# An antibody Fv against a Sphingobium NIPSNAP protein

The target is a NIPSNAP domain-containing protein from Sphingobium: MSVYLQATLELDYETLPVFLNIVPDMKRIAESAGWEMIAGLVTKIGRANTVIHLWKLPDMNAFDTGIQAMAAAPEAGRIYQELCKSGAKETLIFADAAPYSPSR

The starting Fv, numbered sequentially along each chain: VH: EVQLQQSGAELVKPGASVKLSCTASGFTYTLYSIHWVKQRPEKGLEWIGRIWPQIGRIKYDPKFQDKATITADTSSNTAYLQLSSLTSEDTAVYYCAGKFWAIIDYWGQGTTLTVSS VL: DIQMTQSPASLSASVGETVTITCRASGNINNLLAWYQQKQGKSPQLLVYNAANLADGVPSRFSGSGSGTQYSLKINSLQPEDFGSYYCQHYNSPTATFGGGTKLEIK

Folding the sequences together gives this model.
């Protein structure tokens, strides 16, 4: 059964661009493990400098596969160092689709 | 700076249970795993299992599946290792280790458990 | 489950020598292998991850290599602080397993 993962990342004015520059590599690696990015959002009003990523996973095993793919990637060390420099505070929520969710 | 602080030494009797703790600080991300590792005197390192505390996802080495219970409390950033039905074979130093993305390792100082009559 | 066979179990060497420690996995671990150093009375410390990447602060005289089922840690020009125990570990899910360890002693 598909599972949805929401990642909320809180950053600062100066570190948001740093984080956004690494996202394409992380997205490509996550997609190789069967993750599908449904939405990538940056807050307009509310908590400033906040990124929201909504992913669709085929199951919870794909979470494990995605973490392994990140660990094994040639870019892993660079991505990790840049993530640490960004100082992002990450909160994760795993959810099922609600009955009224779009079929997509 | 990431730090893992483990609970103090334990002296317990055979047949009892014990719960060891590992408190993480200095992580800027909530997505990390906590691993538990056993080292008996004169023996090597044995992986017991790990937990992703934020999501409660746990894996055990099959050898420890009936001996160990791993839990976590995200509000205190603390992981726990409970060992049941203690015997002299459980006498060891127990380490916790934190991994960000399964690559980066941070180790606690170890907790000595002695099981003795 | 993937088993790790580490050799040698013990090794004596002099300062300045070059030594190699090996690990063999019972199945392909896709370079998801780490090397740790443990000095007596201390927690293990990461030396190498993903078979060949040095952890931060690790001297360049340490190097990891290998692929598939066979992996090695090489220590060039041994220093006094290099004596201790060394462990490999795979982390190719669902479990992680350590090798049996190698005690490196001064000759």
């Amino acid at each position: 059964m598909s599972v949805y993962l929401q990642a909320t990342l809180e950053l600062d004015y100066e570190t948001l661009p740093v984080f956004l520059n690494i996202v394409p590599d992380m997205k490509r690696i996550a997609e190789s493990a069967g993750w599908e990015m449904i939405a990538g959002l940056v807050t307009k009003i509310g908590r400033a400098n906040t990124v929201i990523h909504l992913w669709k996973l085929p199951d919870m095993n794909a979470f494990d596969t995605g973490i392994q793919a990140m660990a094994a990637a040639p870019e892993a060390g660079r991505i990790y160092q840049e993530l640490c420099k960004s100082g992002a505070k990450e909160t994760l929520i795993f959810a099922d689709a609600a009955p009224y969710s779009p079929s997509r | 700076e990431v730090q893992l602080q483990q609970s103090g030494a334990e002296l317990v009797k055979p047949g009892a249970s014990v719960k060891l703790s590992c408190t993480a600080s200095g992580f800027t991300y909530t997505l990390y795993s906590i691993h538990w590792v056993k080292q008996r005197p004169e023996k090597g390192l044995e992986w017991i299992g790990r937990i992703w505390p934020q999501i409660g996802r746990i894996k055990y080495d099959p050898k420890f599946q009936d001996k160990a219970t791993i839990t976590a409390d995200t509000s205190s950033n603390t992981a726990y290792l409970q060992l049941s039905s203690l015997t002299s074979e459980d006498t060891a130093v127990y380490y916790c280790a934190g991994k960000f993305w399964a690559i980066i390792d941070y180790w606690g100082q170890g907790t000595t458990l002695t099981v003795s009559s | 489950d993937i088993q790790m066979t580490q050799s040698p179990a013990s090794l004596s060497a002099s300062v300045g020598e070059t030594v190699t420690i090996t690990c063999r996995a019972s199945g392909n671990i896709n370079n998801l292998l780490a090397w740790y150093q443990q000095k007596q009375g201390k927690s293990p410390q990461l030396l190498v991850y993903n078979a060949a990447n040095l952890a931060d602060g690790v001297p360049s005289r340490f190097s990891g290599s290998g692929s598939g089922t066979q992996y090695s840690l090489k220590i060039n020009s041994l220093q006094p602080e290099d004596f201790g125990s060394y462990y490999c570990q795979h982390y190719n899910s669902p479990t992680a397993t350590f090798g049996g360890g190698t005690k490196l002693e001064i000759k």

All structures and effects on binding described here are computed by a model rather than measured.

## The heavy-chain loops and light-chain rim

What happens when heavy L31M is combined with light N50F?

Predicted affinity falls sharply, so the starting design remains the baseline. Heavy M31 loses leucine's contacts with target F63 and L92. Light F50 trades a hydrogen bond to the target's A71 backbone for contact with its A76, G77 and Y80. Either mutation could be responsible.

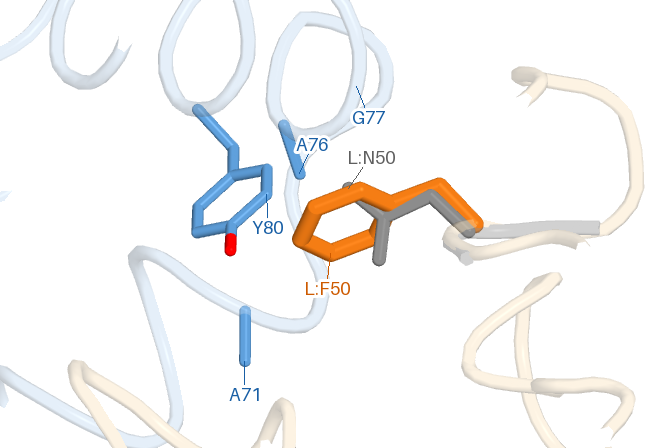
Light N50F near target A71, A76, G77 and Y80, with the old binder overlaid on the new pose (old side chain gray, new orange, target blue). The close-ups each come from a single predicted structure, whose polar contacts are dashed; some don't hold up in repeat predictions, and the text doesn't count them.

Can heavy I55L preserve what isoleucine provides?

The calculation disfavors it. Both isomers rest against target F63 and F94, so the contacts do not explain the difference. Isoleucine's branch near the backbone may fit these rings better.

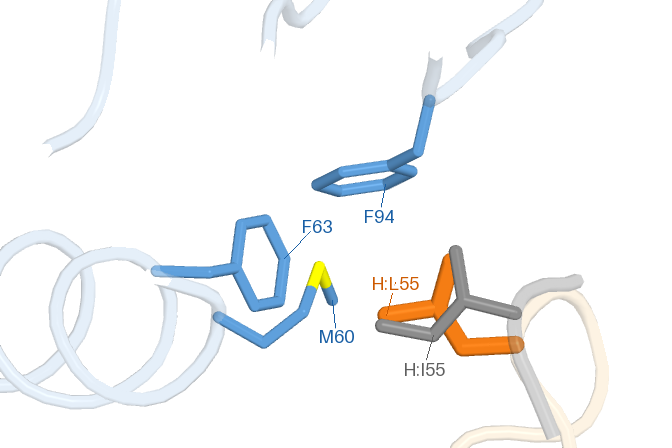
Heavy I55L beside target M60, F63 and F94.

How does heavy Y29R fare with light L32I?

The modelled interface deteriorates. Heavy Y29 lies against target L83, A88 and E90, whereas arginine only grazes A88 and E90. Light I32 keeps target A72 and adds Q68, but heavy Y106 and light Y91 lose their hydrogen bonds to the target. The missing ring is one plausible cause.

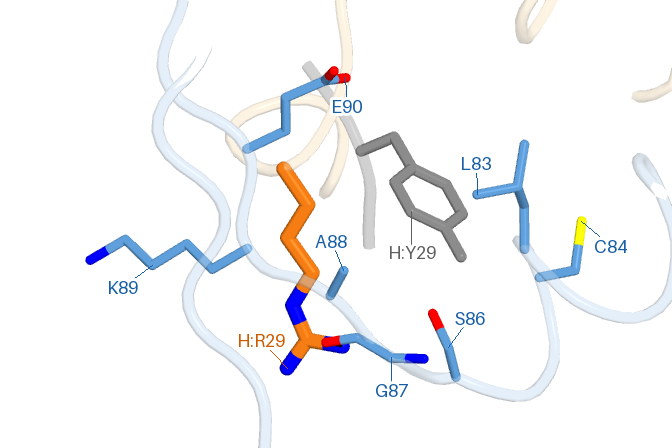
Heavy Y29R near target L83, A88 and E90.

What does heavy Y106N do on its own?

Predicted affinity holds about level, and the baseline keeps tyrosine. Asparagine gives up the hydrogen bond to target Y80, while heavy T30 gains contact with target E90. That bond appears to contribute little.

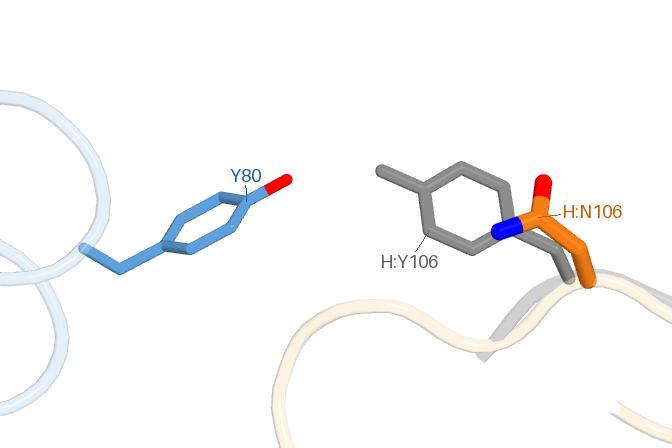
Heavy Y106N beside target Y80.

## Around the target's helices

What follows from heavy F100W with light L32Y/N50L?

This candidate is strongly disfavored by the calculation. Heavy W100 keeps target Y80 but loses L83, and light Y32 meets target Q68 instead of A72. Light L50 touches target A72, but its hydrocarbon side chain cannot replace asparagine's hydrogen bond to the A71 backbone. The individual costs cannot be separated.

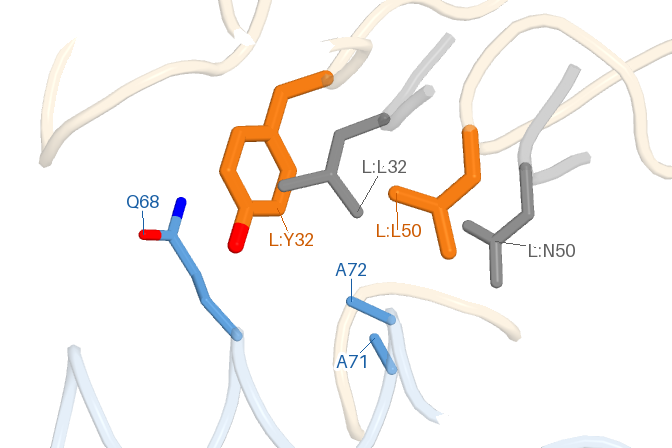
Light L32Y/N50L near target Q68, A71 and A72.

How does the model respond to heavy F100Y with light L32I/Y49K?

Predicted affinity falls. Heavy Y100 also retains target Y80 and loses L83. Light I32 stays on target A72, while the framework lysine at light 49 gives up a faint contact with target G77. These modest changes identify no clear cause.

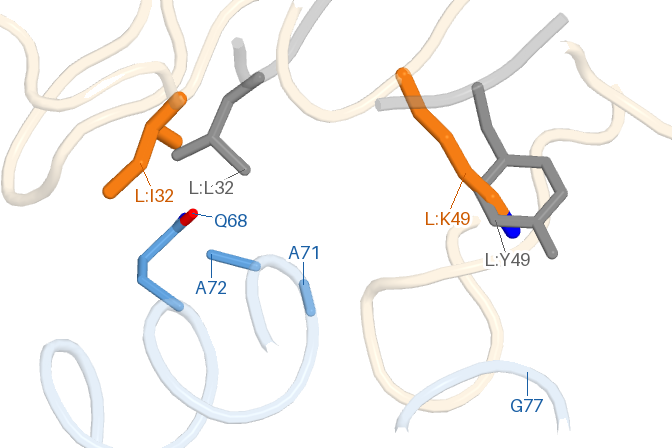
Light L32I/Y49K near target Q68, A71, A72 and G77.

What about heavy F100I alone?

The modelled interface improves, and this candidate becomes the baseline. Isoleucine keeps target Y80 and loses L83, just as tryptophan and tyrosine do, so the contacts leave the gain unexplained. A compact aliphatic group may sit more comfortably here, although those larger rings appear only alongside other mutations.

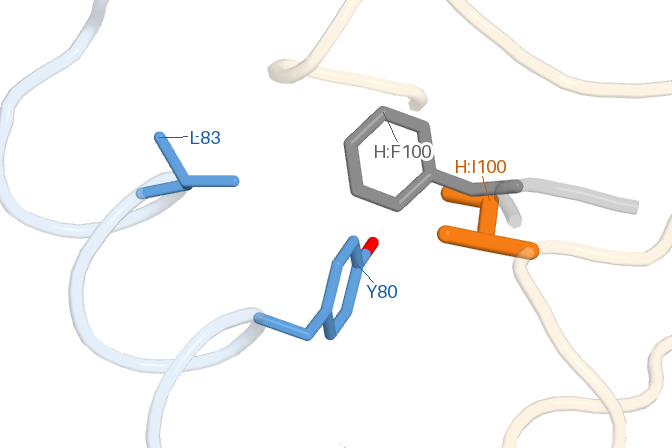
Heavy F100I beside target Y80 and L83.

Where does heavy R50Q/Y106F with light N50D lead?

It is disfavored by the calculation. Neutral heavy Q50 loses the salt bridge to target D64, and heavy F106 loses a marginal contact with target Y80. Light D50, lacking asparagine's amide donor, no longer bonds to the target's A71 backbone. The lost polar interactions are the likeliest costs.

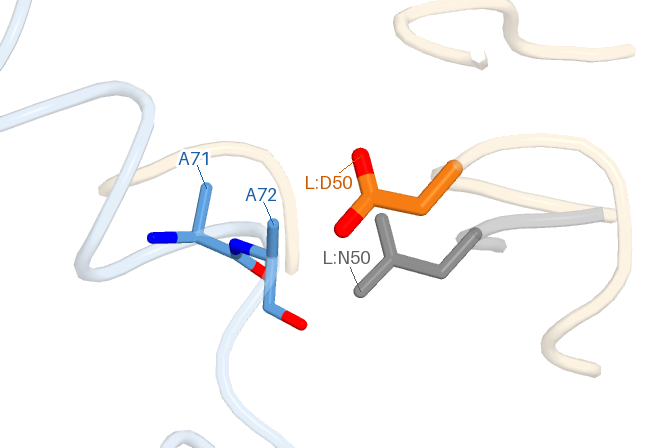
Light N50D near target A71 and A72.

What is the effect of heavy R57K/I103T with light L32G?

Predicted affinity falls steeply. Heavy K57 preserves contact with target M60 and the salt bridge to D64. Heavy T103 meets target A71 instead of A76, bringing a hydroxyl to a nonpolar surface, and light G32 has no side chain to cover target A72. Reduced hydrophobic burial may contribute, though no mutation is isolated.

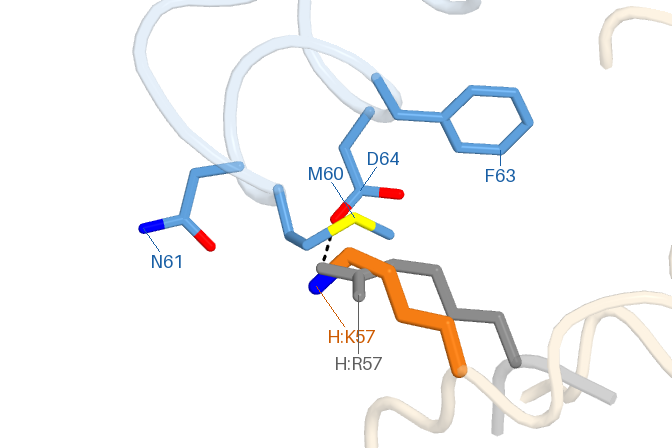
Heavy R57K among target M60, N61, F63 and D64.

## The strand at target E90 and its surroundings

How does heavy Y29H/I103V compare with the baseline?

The modelled interface deteriorates. Heavy H29 still reaches target L83 but loses tyrosine's contact and hydrogen bond with E90. Heavy V103 touches target Y80 instead of A76, while heavy I104 loses Y80. Both replacements are smaller and may fill their sites less well.

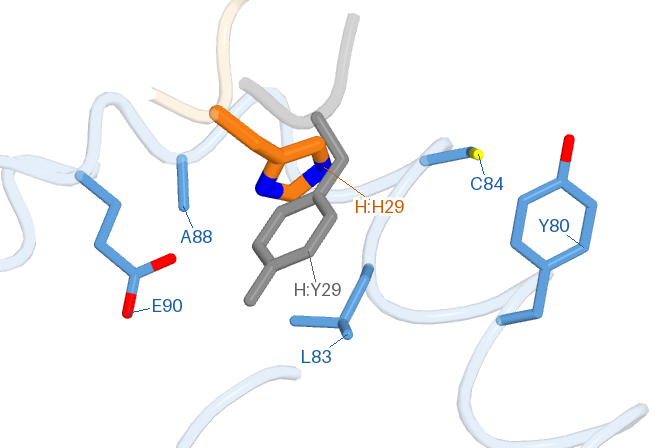
Heavy Y29H near target L83, A88 and E90.

What does heavy Y29K reveal by itself?

Predicted affinity falls. Lysine lies against target K89 and forms a backbone-to-backbone hydrogen bond with E90, but abandons L83. Heavy T30 and Q54 also lose their hydrogen bonds to the target backbone. Together with the arginine and histidine candidates, this suggests that tyrosine helps seat the loop.

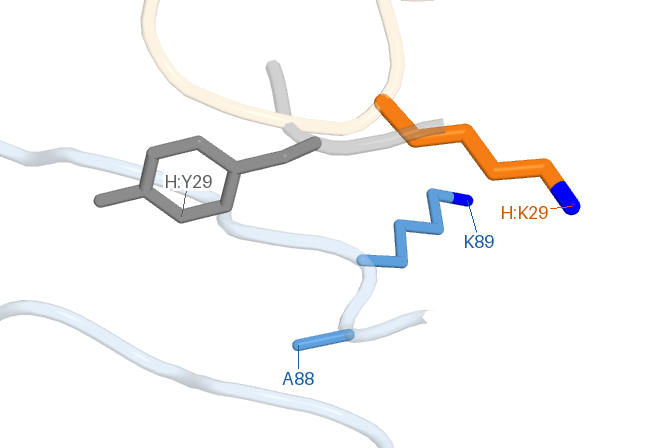
Heavy Y29K near target A88 and K89, with the old binder overlaid on the new pose.

What happens with heavy L31R/W52Y and light L32F?

Predicted affinity rises, and all three mutations join the baseline. Heavy R31 keeps target L92, adds F63 and forms a salt bridge with E90; its long stem and charged tip seem suited to this mixed surface. Heavy Y52 preserves tryptophan's contacts with target F63 and I67, while light F32 covers target Q68 as well as A72. Heavy Y29 loses its hold on target E90. The gain belongs to the combination.

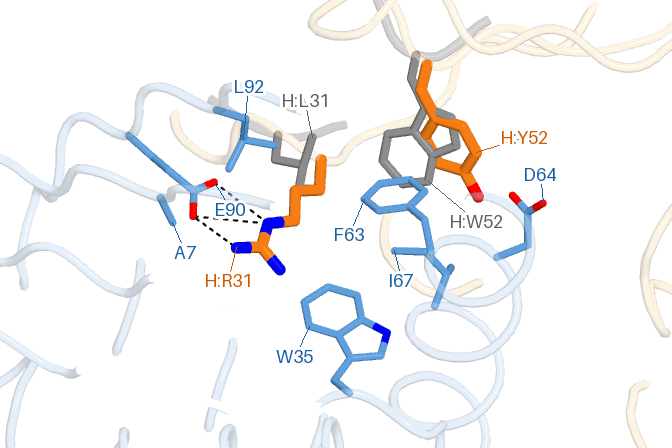
Heavy L31R/W52Y near target F63, I67, E90 and L92.

How is heavy I55M received?

The calculation strongly disfavors it. In this baseline, isoleucine touches target F63, L92 and F94. Methionine loses L92, and heavy R57 sits less closely against target D64. Since leucine is also disfavored, shape probably matters here beyond hydrophobicity.

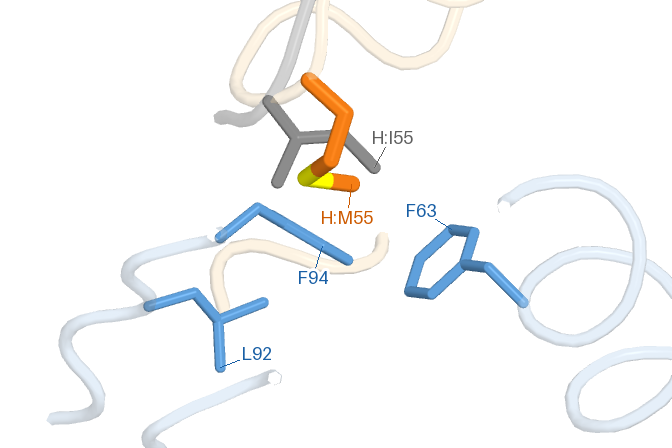
Heavy I55M beside target F63, L92 and F94.

## The flanks at target Q68 and E90

What does light F32P do?

The modelled interface deteriorates. Proline loses the phenyl ring's contacts with target Q68 and A72, and light N50 shifts its hydrogen bond from the backbone of target A71 to that of A72. Proline probably lacks the necessary reach and may also constrain the loop.

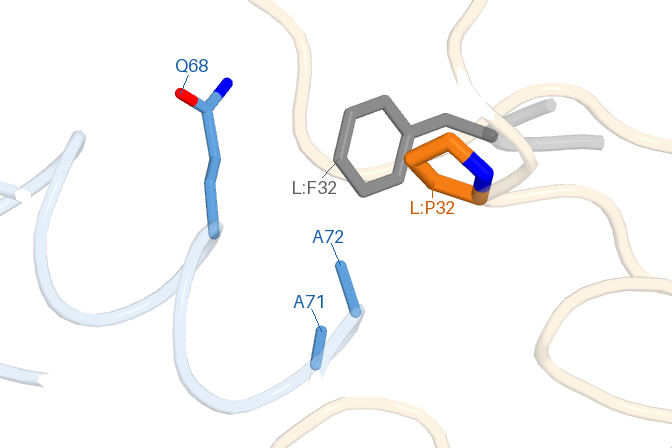
Light F32P near target Q68, A71 and A72.

How does heavy T30D/K59L fare?

Predicted affinity falls. Heavy D30 touches target E90, T91 and L92 and bonds to the L92 backbone, but loses threonine's hydrogen bond to E90. Heavy 59 makes no lasting target contact in either form. Repulsion between neighbouring carboxylates may outweigh the broader contact, though an indirect effect of heavy K59L remains possible.

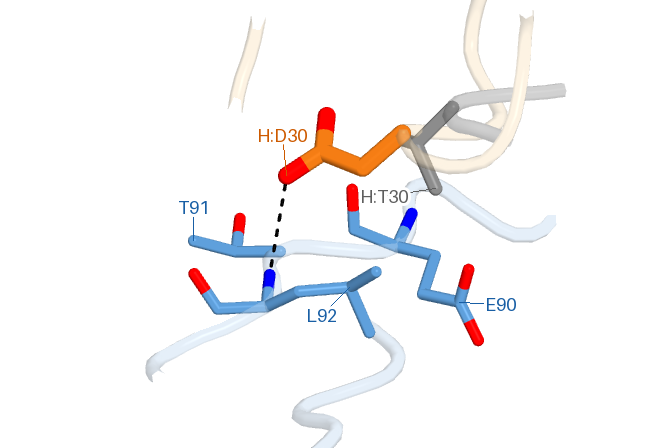
Heavy T30D beside target E90, T91 and L92.

What comes of pairing heavy T28Y with light S93N?

The calculation favors the pair, which enters the baseline. Where serine simply rests against target Q68, light N93 also hydrogen-bonds to it through both side chain and backbone, and bonds to the target's D64 backbone. Heavy Y28 only brushes target C84, and heavy R31 gains target I67. The asparagine network is the more apparent explanation, but neither mutation is tested alone.

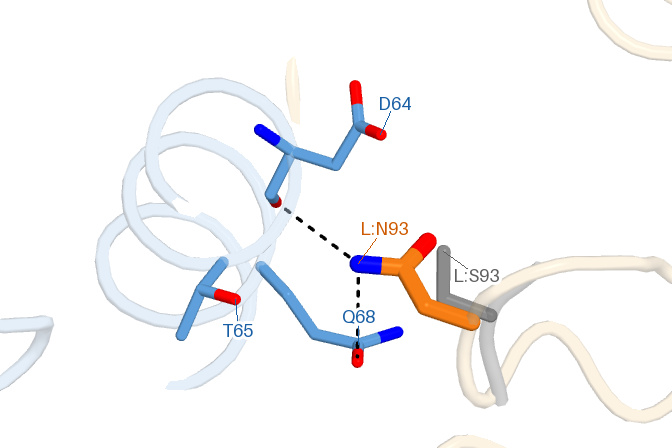
Light S93N near target D64, T65 and Q68.

What results from heavy R31L/R57F with light N92K?

The modelled interface deteriorates badly, and the baseline stands. Heavy L31 and F57 still make hydrophobic contacts, but their respective salt bridges to target E90 and D64 vanish, along with the hydrogen bond to target N61. Light 92 only skims target Q68 before and after. Leaving these acidic residues with fewer partners probably explains much of the loss.

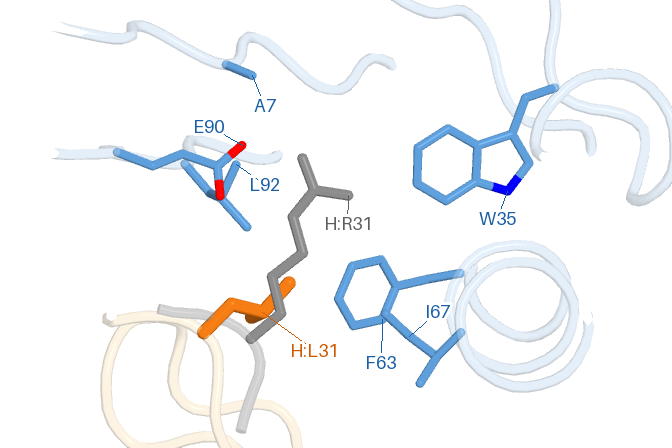
Heavy R31L near target F63, I67, E90 and L92.

## The whole interface

The best design carries heavy T28Y/L31R/W52Y/F100I and light L32F/S93N. Its predicted affinity is far above that of the start, and its interface is modelled with confidence.

Its sequence is: VH: EVQLQQSGAELVKPGASVKLSCTASGFYYTRYSIHWVKQRPEKGLEWIGRIYPQIGRIKYDPKFQDKATITADTSSNTAYLQLSSLTSEDTAVYYCAGKIWAIIDYWGQGTTLTVSS VL: DIQMTQSPASLSASVGETVTITCRASGNINNFLAWYQQKQGKSPQLLVYNAANLADGVPSRFSGSGSGTQYSLKINSLQPEDFGSYYCQHYNNPTATFGGGTKLEIK

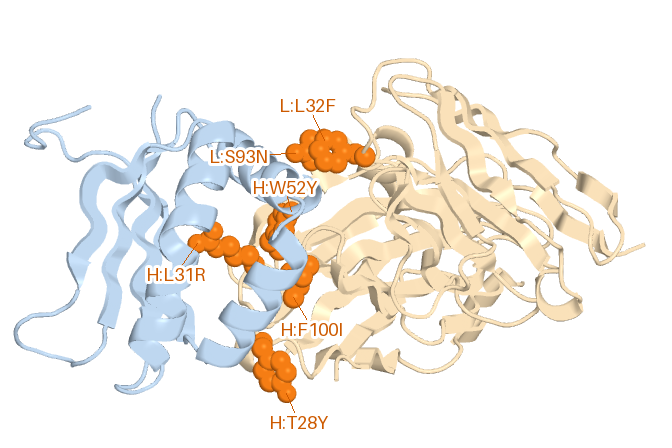
The final complex, with the target pale blue, the binder pale orange and side chains that differ from the start as orange spheres.

The predictions favor a closely fitted hydrophobic surface supported by polar anchors. Single mutations support isoleucine at heavy 55 against target F63, L92 and F94, isoleucine at heavy 100 against target Y80, tyrosine at heavy 29 against target L83, and phenylalanine over proline at light 32. Heavy W101, never varied, lies broadly across the target's helices.

Combined mutations point less directly to arginines at heavy 31, 50 and 57 facing target E90 and D64, and to asparagines at light 50 and 93 bonding to the target's backbone and Q68.

The calculation disfavors leucine or methionine at heavy 55, and candidates that remove those salt bridges, replace light N50 or put an acid beside target E90. Additional contact alone does not ensure higher predicted affinity; side-chain shape and polar pairing appear to matter more.